# An antibody Fv against a flavodoxin-like protein

The target is a bacterial protein with a flavodoxin-like fold, and the sequence here may be just one domain of it. The site is a helical surface that mixes hydrophobic, polar and charged side chains.

Target: MEQEKINHCDTIIFIYPVFWTEAPAKLVGWFDRVWTYGFAYGNRSMKKLDKAYVICIAGRSLSHLQEHGHLQSMKSVMLEDRIFDRAKSKELIVLDSMTKFNEEVRRLNWDKHLHTVYQLGQSL

Starting Fv: VH: QVQLKQSGPGLVQPSQSLSITCTVSGFSLTDYDVHWVRQSPGKGLEWLGVIRTGKKNKYNTPFTSRLSINKDNSKSQVFFKMNSLQSNDTAIYYCARTAPGSKYIIEYWGQGTLVTVSA VL: DILLTQSPVILSVSPGERVSFSCRASQSVNDFLHWYQQRTNGSPRLLIKYATSLNDGIPSRFSGSGSGTDFTLSINSVESEDIADYYCQQVYKYPYTFGAGTKLELK

Predicted structure:
Amino acid sequence: MEQEKINHCDTIIFIYPVFWTEAPAKLVGWFDRVWTYGFAYGNRSMKKLDKAYVICIAGRSLSHLQEHGHLQSMKSVMLEDRIFDRAKSKELIVLDSMTKFNEEVRRLNWDKHLHTVYQLGQSL
Amino acid sequence: QVQLKQSGPGLVQPSQSLSITCTVSGFSLTDYDVHWVRQSPGKGLEWLGVIRTGKKNKYNTPFTSRLSINKDNSKSQVFFKMNSLQSNDTAIYYCARTAPGSKYIIEYWGQGTLVTVSA
Amino acid sequence: DILLTQSPVILSVSPGERVSFSCRASQSVNDFLHWYQQRTNGSPRLLIKYATSLNDGIPSRFSGSGSGTDFTLSINSVESEDIADYYCQQVYKYPYTFGAGTKLELK
Repeated sequence: MEQEKINHCDTIIFIYPVFWTEAPAKLVGWFDRVWTYGFAYGNRSMKKLDKAYVICIAGRSLSHLQEHGHLQSMKSVMLEDRIFDRAKSKELIVLDSMTKFNEEVRRLNWDKHLHTVYQLGQSL
Repeated sequence: QVQLKQSGPGLVQPSQSLSITCTVSGFSLTDYDVHWVRQSPGKGLEWLGVIRTGKKNKYNTPFTSRLSINKDNSKSQVFFKMNSLQSNDTAIYYCARTAPGSKYIIEYWGQGTLVTVSA
Repeated sequence: DILLTQSPVILSVSPGERVSFSCRASQSVNDFLHWYQQRTNGSPRLLIKYATSLNDGIPSRFSGSGSGTDFTLSINSVESEDIADYYCQQVYKYPYTFGAGTKLELK
């Protein structure tokens, strides 16, 4: 049971590709089924986690997402609403510029992003 | 602990060959690329090439005809050989490893090998 | 080859001053640029990776900014241990290239 798994861990990590500023349907549906009354809100039985990370893979650059308000919308949904106070600390990390338009630049960015994620894993 | 230890300094006569052995510890040569960089008063830091895991070596264009880099994974050694040295090849030569999880960040450097090409 | 032009050649500062190092690329390297410190008789030490990311173990007084062709390394309050040569390196395209360096010295 997903709710039992959450209550037996200290850290949760959501990793997903960004589709139209939003998470994929599978992850949205996961929140619909798991973030329920009595668990995530109301008489909530969910423990307060130590850390929550949201790792998003985006085709657009980080500066593009910021300029168009998309980054703020992603943070509002994932950090300020879904996670909110359910973790002691929370962070959203964008692995940006992953468009397939320029394959060599995409490969360079992927290596940079893998290094970023590697360092995050070492700190857990 | 990651270490790269290079063979000692060399005096080379013009037109002769240079050989440097880079002995590594704290990691496996099957997992990491090793770069070679030299530093001279005239040209500063100059990237020479890389021996890559599972891919062909890359060499800086001026060196392609006279530089070879090989390794022995079981001995944890990388071998740098450059032919036809001239006085402007006088430099400190470094071997260096990439950062964990990256192929493009050169992070761990050997102590350097001073190579002097006598006139 | 991508040319990296560092300026100035020498920076002379007093301890506690803020200092900035410039690196300009002959073509865009996006953010695939690293900064190194080299003390006398030492090997290069990685400071900043990908233009802006502080490497582990590097004091927070160091920072990097820029993208494309114009890059800056900054020290917000210079300490005596920061006396060294500073180099930028691009890893966007083979062959990788370095700038000629900027020497930081105390007045």

All structures and effects on binding are computed, and none has been measured in an experiment. Numbering is sequential along each chain rather than by an antibody scheme. Residues marked VH or VL are the binder's, and the rest are the target's.

## CDR-H3 and the VL loops beside it

Trial 1 changes VL asparagine 30 to arginine and VL phenylalanine 32 to tyrosine. The asparagine grazes Val105, and the phenylalanine rests on Leu108 and Asn109. Predicted affinity is lower. The variant has no reliable pose, so it is only a guess that added polarity suits this greasy patch poorly.

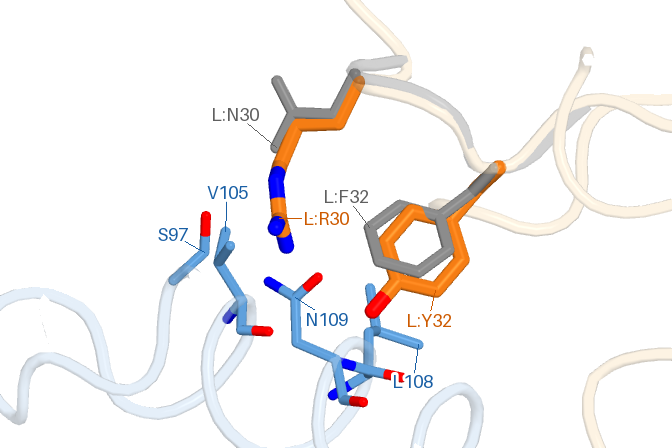
VL asparagine 30 to arginine and phenylalanine 32 to tyrosine, overlaid on the earlier pose near Val105, Leu108 and Asn109, with old side chains gray, new ones orange and the target blue. Here and below, any dashes link polar atoms that lie close in one sampled model; the text follows the consensus of the predictions, so the two can differ.

Trial 2 changes VH glycine 101 to lysine, VH serine 102 to threonine and VL tyrosine 92 to leucine. The glycine skims Asp111, Leu114, His115 and Tyr118. The serine hydrogen-bonds to Asp111 and lies against His115, while the tyrosine covers Leu108. The set lowers predicted affinity, and with no dependable pose the cause stays open.

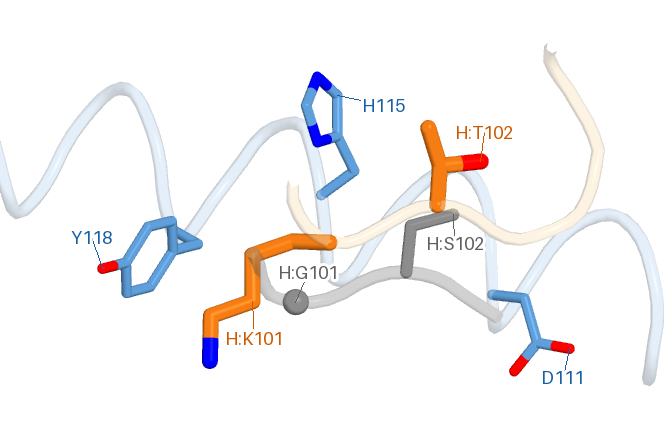
VH glycine 101 to lysine and serine 102 to threonine, with Asp111, His115 and Tyr118.

Trial 3 takes VH tyrosine 104 to lysine and VL tyrosine 92 to tryptophan. Both tyrosines contact Leu108, and the VH one also meets Asp111. Again, predicted affinity falls. The placement is uncertain, though disturbing two rings around one leucine may be costly.

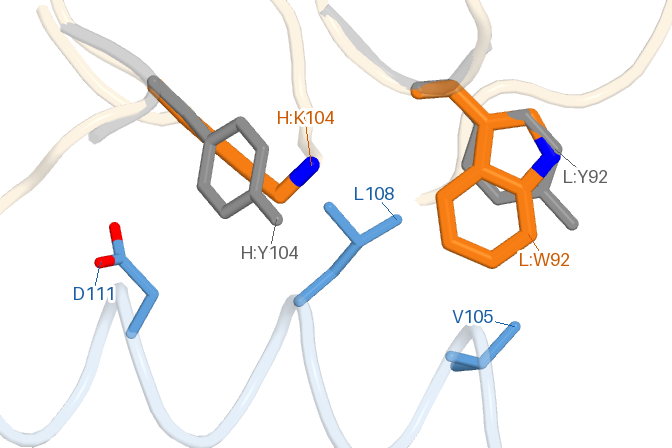
VH tyrosine 104 to lysine and VL tyrosine 92 to tryptophan, overlaid on the earlier pose near Val105, Leu108 and Asp111.

Trial 4 makes one edit, VH glycine 101 to tyrosine, where the backbone only skims the surface from Asp111 to Tyr118. Predicted affinity is higher, and this becomes the working design. The new ring packs against Leu114 and Tyr118, probably burying hydrophobic surface that glycine cannot reach.

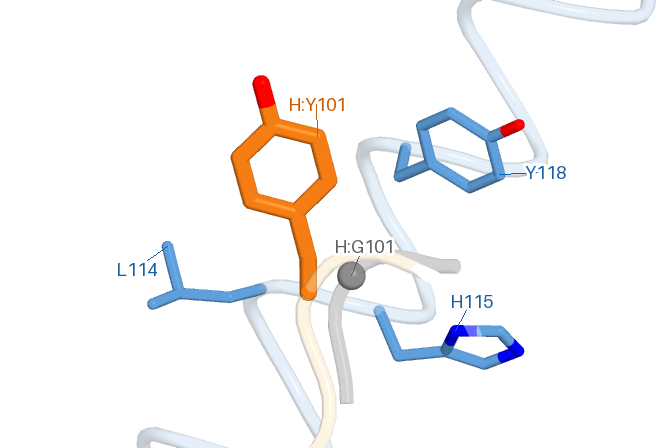
VH glycine 101 to tyrosine, with Leu114, His115 and Tyr118.

## Around Val105 and Leu108

Trial 5 changes VL asparagine 30 to leucine, VL valine 91 to isoleucine and VL tyrosine 96 to leucine. The valine brushes Leu108, and the other two have no lasting contact in the working design. Predicted affinity rises, and all three are carried forward. VL Leu30 now sits on Val105, VL Ile91 still only brushes Leu108, and VL Leu96 stays clear, while VH Ser102 slips off His115. The leucine and valine pairing is a plausible source of the gain, but it is not tested alone.

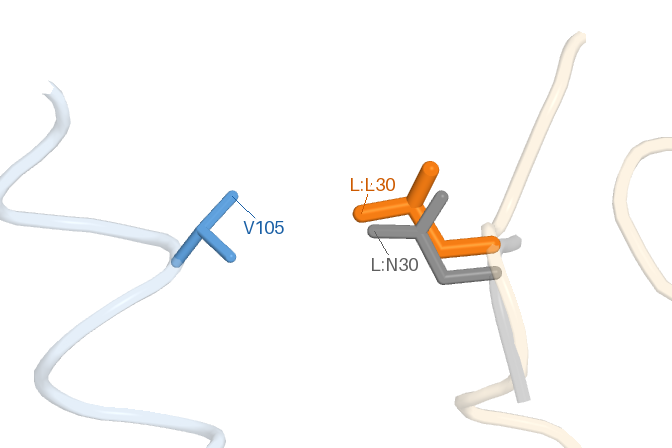
VL asparagine 30 to leucine, with Val105.

Trial 6 changes VH tyrosine 104 to leucine, VH isoleucine 105 to threonine and VL isoleucine 91 to tyrosine. The tyrosine lies on Leu108 and Asp111, the VH isoleucine on His115, and the VL isoleucine just reaches Leu108. Predicted affinity is much lower. VL Tyr91 does settle on Leu108, but VH Leu104 hardly reaches its partners, VH Thr105 leaves His115, and VL Tyr50 loses its hydrogen bond to Asp111. The losses apparently outweigh the new packing.

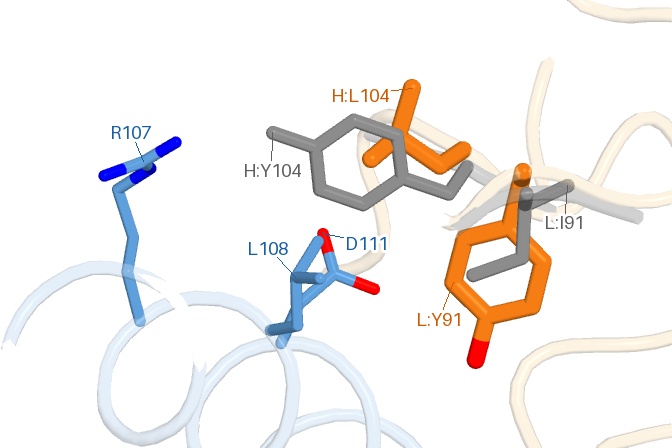
VH tyrosine 104 to leucine and VL isoleucine 91 to tyrosine, with Arg107, Leu108 and Asp111.

## From Leu108 to Tyr118

Trial 7 changes VH alanine 99 to histidine, VH lysine 103 to methionine and VH tyrosine 104 to aspartate. The alanine grazes His115, the lysine's backbone hydrogen-bonds to Asp111, and the tyrosine spans Leu108 and Asp111. Predicted affinity drops sharply. No trustworthy pose emerges, but removing a positive charge and adding a negative one near Asp111 could well be repulsive.

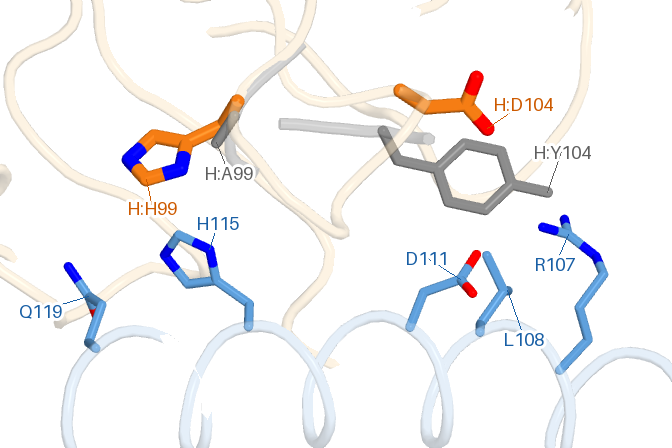
VH tyrosine 104 to aspartate and alanine 99 to histidine, with Leu108, Asp111 and His115.

Trial 8 converts VH tyrosine 101 to proline, VH serine 102 to proline and VH lysine 103 to arginine. The tyrosine covers Leu114 and Tyr118, while the serine and the lysine's backbone hydrogen-bond to Asp111. The result is far lower predicted affinity. The pose is unresolved, but the ring is gone, and two more prolines after VH Pro100 may force the loop out of shape.

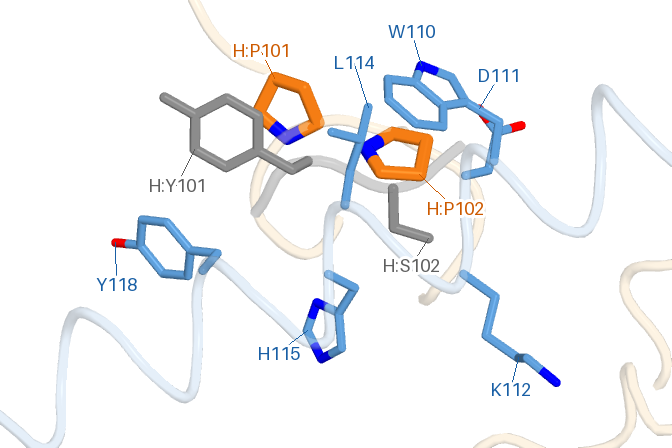
VH tyrosine 101 to proline and serine 102 to proline, with Asp111, Leu114, His115 and Tyr118.

Trial 9 changes VL tyrosine 92, which lies against Leu108, to phenylalanine. Predicted affinity is essentially unchanged, and the working design keeps tyrosine. Phenylalanine makes the same contact, suggesting the hydroxyl adds little.

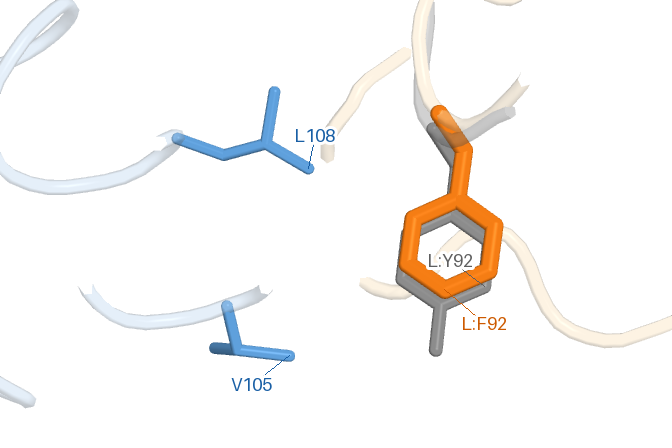
VL tyrosine 92 to phenylalanine, with Val105 and Leu108.

Trial 10 changes VH tyrosine 101, the ring on Leu114 and Tyr118, to glutamate. This one edit leaves predicted affinity much lower. There is no firm pose to inspect, but a carboxylate is costly to strip of water and probably a poor partner for this hydrophobic patch.

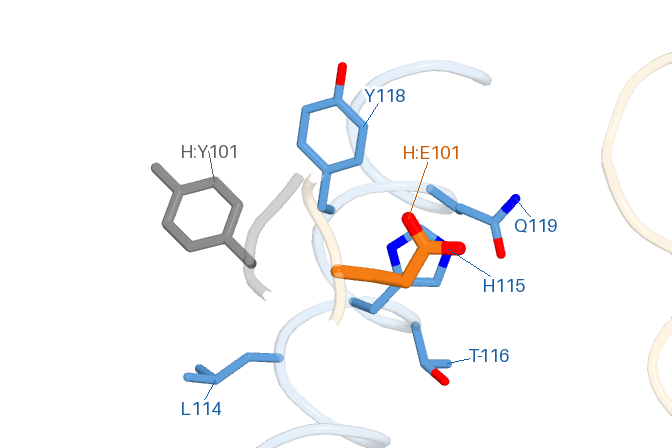
VH tyrosine 101 to glutamate, overlaid on the earlier pose near Leu114, His115 and Tyr118.

## CDR-H3 and the periphery

Trial 11 makes four VH edits: aspartate 33 to asparagine, lysine 58 to aspartate, tyrosine 104 to arginine and isoleucine 105 to leucine. The first two have no persistent contact, the tyrosine meets Leu108 and Asp111, and the isoleucine meets His115. Predicted affinity is higher, so all four join the working design.

VH Arg104 still lies on Leu108, VH Leu105 only grazes His115, and the other two stay off the target. Asp111 gains a salt bridge to VH Lys103, but loses hydrogen bonds to that residue's backbone, VH Ser102 and VL Tyr50. The charge pairing may repay those losses, though no single edit can be credited. Since lysine at VH 104 was part of a losing pair, positive charge there is no guarantee.

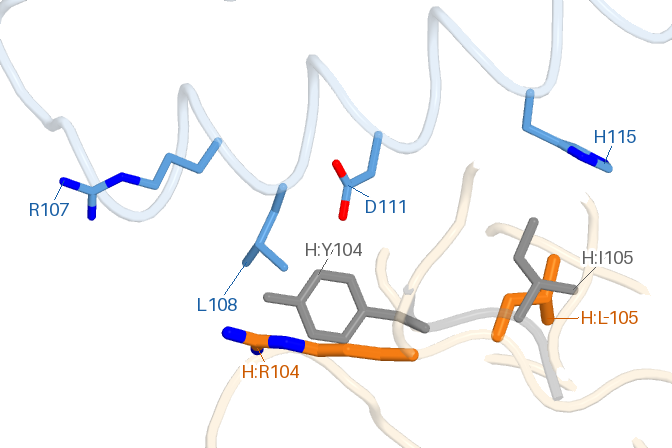
VH tyrosine 104 to arginine and isoleucine 105 to leucine, with Leu108, Asp111 and His115.

Trial 12 changes VH glutamate 107 to leucine and VL serine 53 to threonine, neither in steady contact with the target. The pair raises predicted affinity and is kept. Neither new side chain engages the target either, but VH Arg104 now forms a salt bridge with the target's Glu104. Any effect seems indirect, perhaps through loop positioning or overall charge.

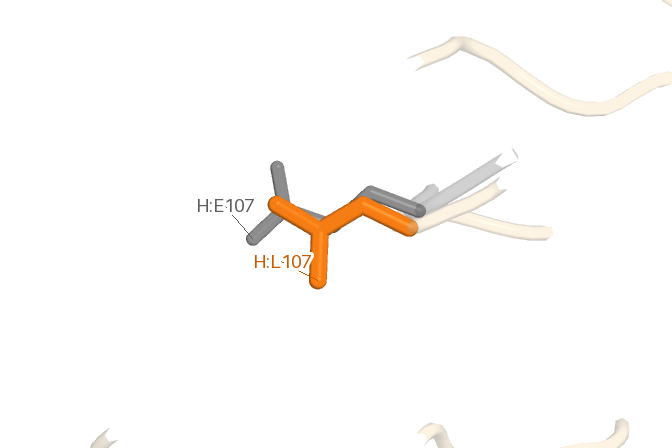
VH glutamate 107 to leucine, with no target residue near enough to draw.

## The loop over Leu114 and Tyr118

Trial 13 changes VH tyrosine 101, still seated on Leu114 and Tyr118, to phenylalanine. Predicted affinity holds about level, and tyrosine stays. Both contacts survive, so the ring seems to do the work.

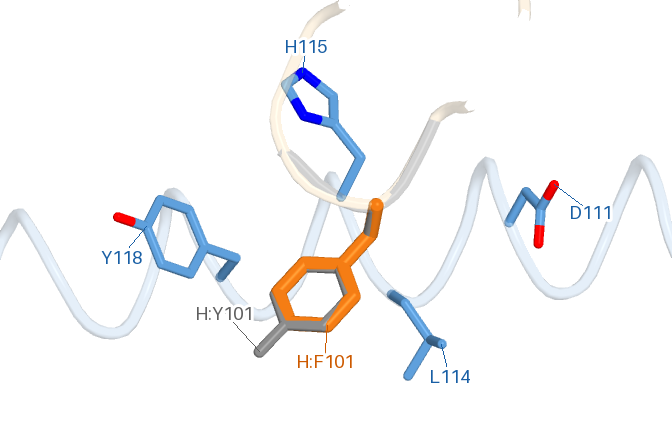
VH tyrosine 101 to phenylalanine, with Leu114, His115 and Tyr118.

Trial 14 changes VH asparagine 57 to threonine, VH threonine 98 to valine and VH tyrosine 101 to glycine. Only the tyrosine has regular contacts, with Leu114 and Tyr118. Predicted affinity comes out lower. The glycine merely skims the helix, the other two remain out of contact, and VH Ala99 replaces VH Ser102 against His115. Losing the ring is the likeliest cause, consistent with trial 4.

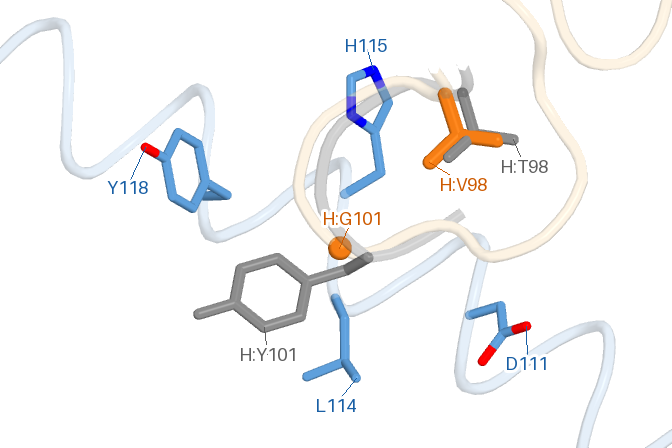
VH tyrosine 101 to glycine and threonine 98 to valine, with Leu114, His115 and Tyr118.

Trial 15 changes VH tyrosine 101 to glycine, VH arginine 104 to threonine and VL leucine 30 to aspartate. The tyrosine covers Leu114 and Tyr118, the arginine pairs with Glu104 and lies on Leu108, and the leucine meets Val105. Predicted affinity declines. VH Thr104, VH Ser102 and the VH Lys103 backbone all hydrogen-bond to Asp111, and VH Leu105 replaces VH Ser102 against His115. That apparently cannot make up for losing both VH salt bridges and the packing from all three edited positions.

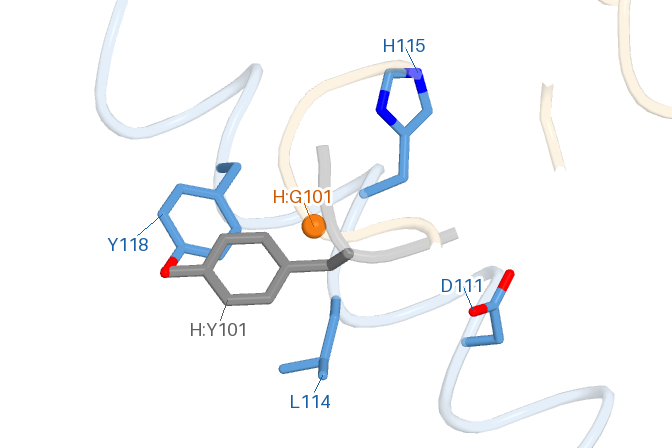
VH tyrosine 101 to glycine, with Asp111, Leu114, His115 and Tyr118.

## The whole interface

The best design is the one from trial 12, which also carries the edits of trials 4, 5 and 11. Its predicted affinity is far higher than at the start, and its interface is modeled with confidence.

Final Fv: VH: QVQLKQSGPGLVQPSQSLSITCTVSGFSLTDYNVHWVRQSPGKGLEWLGVIRTGKKNDYNTPFTSRLSINKDNSKSQVFFKMNSLQSNDTAIYYCARTAPYSKRLILYWGQGTLVTVSA VL: DILLTQSPVILSVSPGERVSFSCRASQSVLDFLHWYQQRTNGSPRLLIKYATTLNDGIPSRFSGSGSGTDFTLSINSVESEDIADYYCQQIYKYPLTFGAGTKLELK

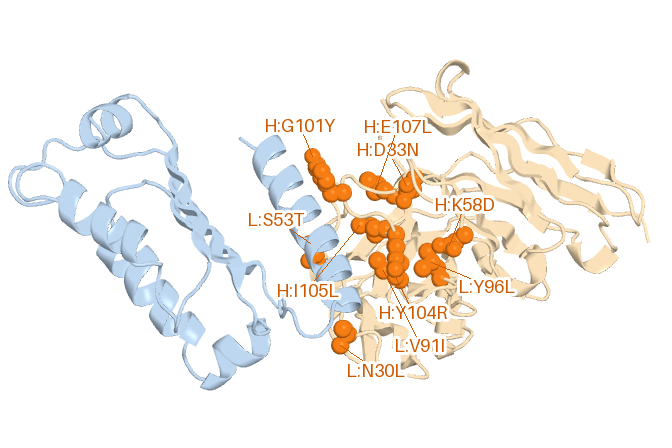
The final complex, with the target pale blue, the binder pale orange and side chains that differ from the start as orange spheres.

The predictions favor hydrophobic cover at both ends of the site. The clearest preference is an aromatic ring at VH 101, tyrosine or phenylalanine, over Leu114 and Tyr118. At the other end, VL Phe32 and either ring at VL 92 cover Leu108, while VL Leu30, tested only in combination, covers Val105.

Complementary charges accompany this packing: VH Lys103 with Asp111, VH Arg104 with Glu104, and VL Asp31 with Lys112. Contacts at positions never edited also include VL Tyr50 on Lys112 and hydrogen bonds from the VH Pro100 backbone to His115, VL Lys49 to His115 and Gln119, and VL Asp56 to Gln119.

The predictions argue against glutamate or glycine at VH 101. More tentatively, because the edits came in groups, they disfavor extra prolines at the CDR-H3 tip, short or acidic side chains at VH 104, charge at VL 30, and trading packing and salt bridges for more hydrogen bonds to Asp111.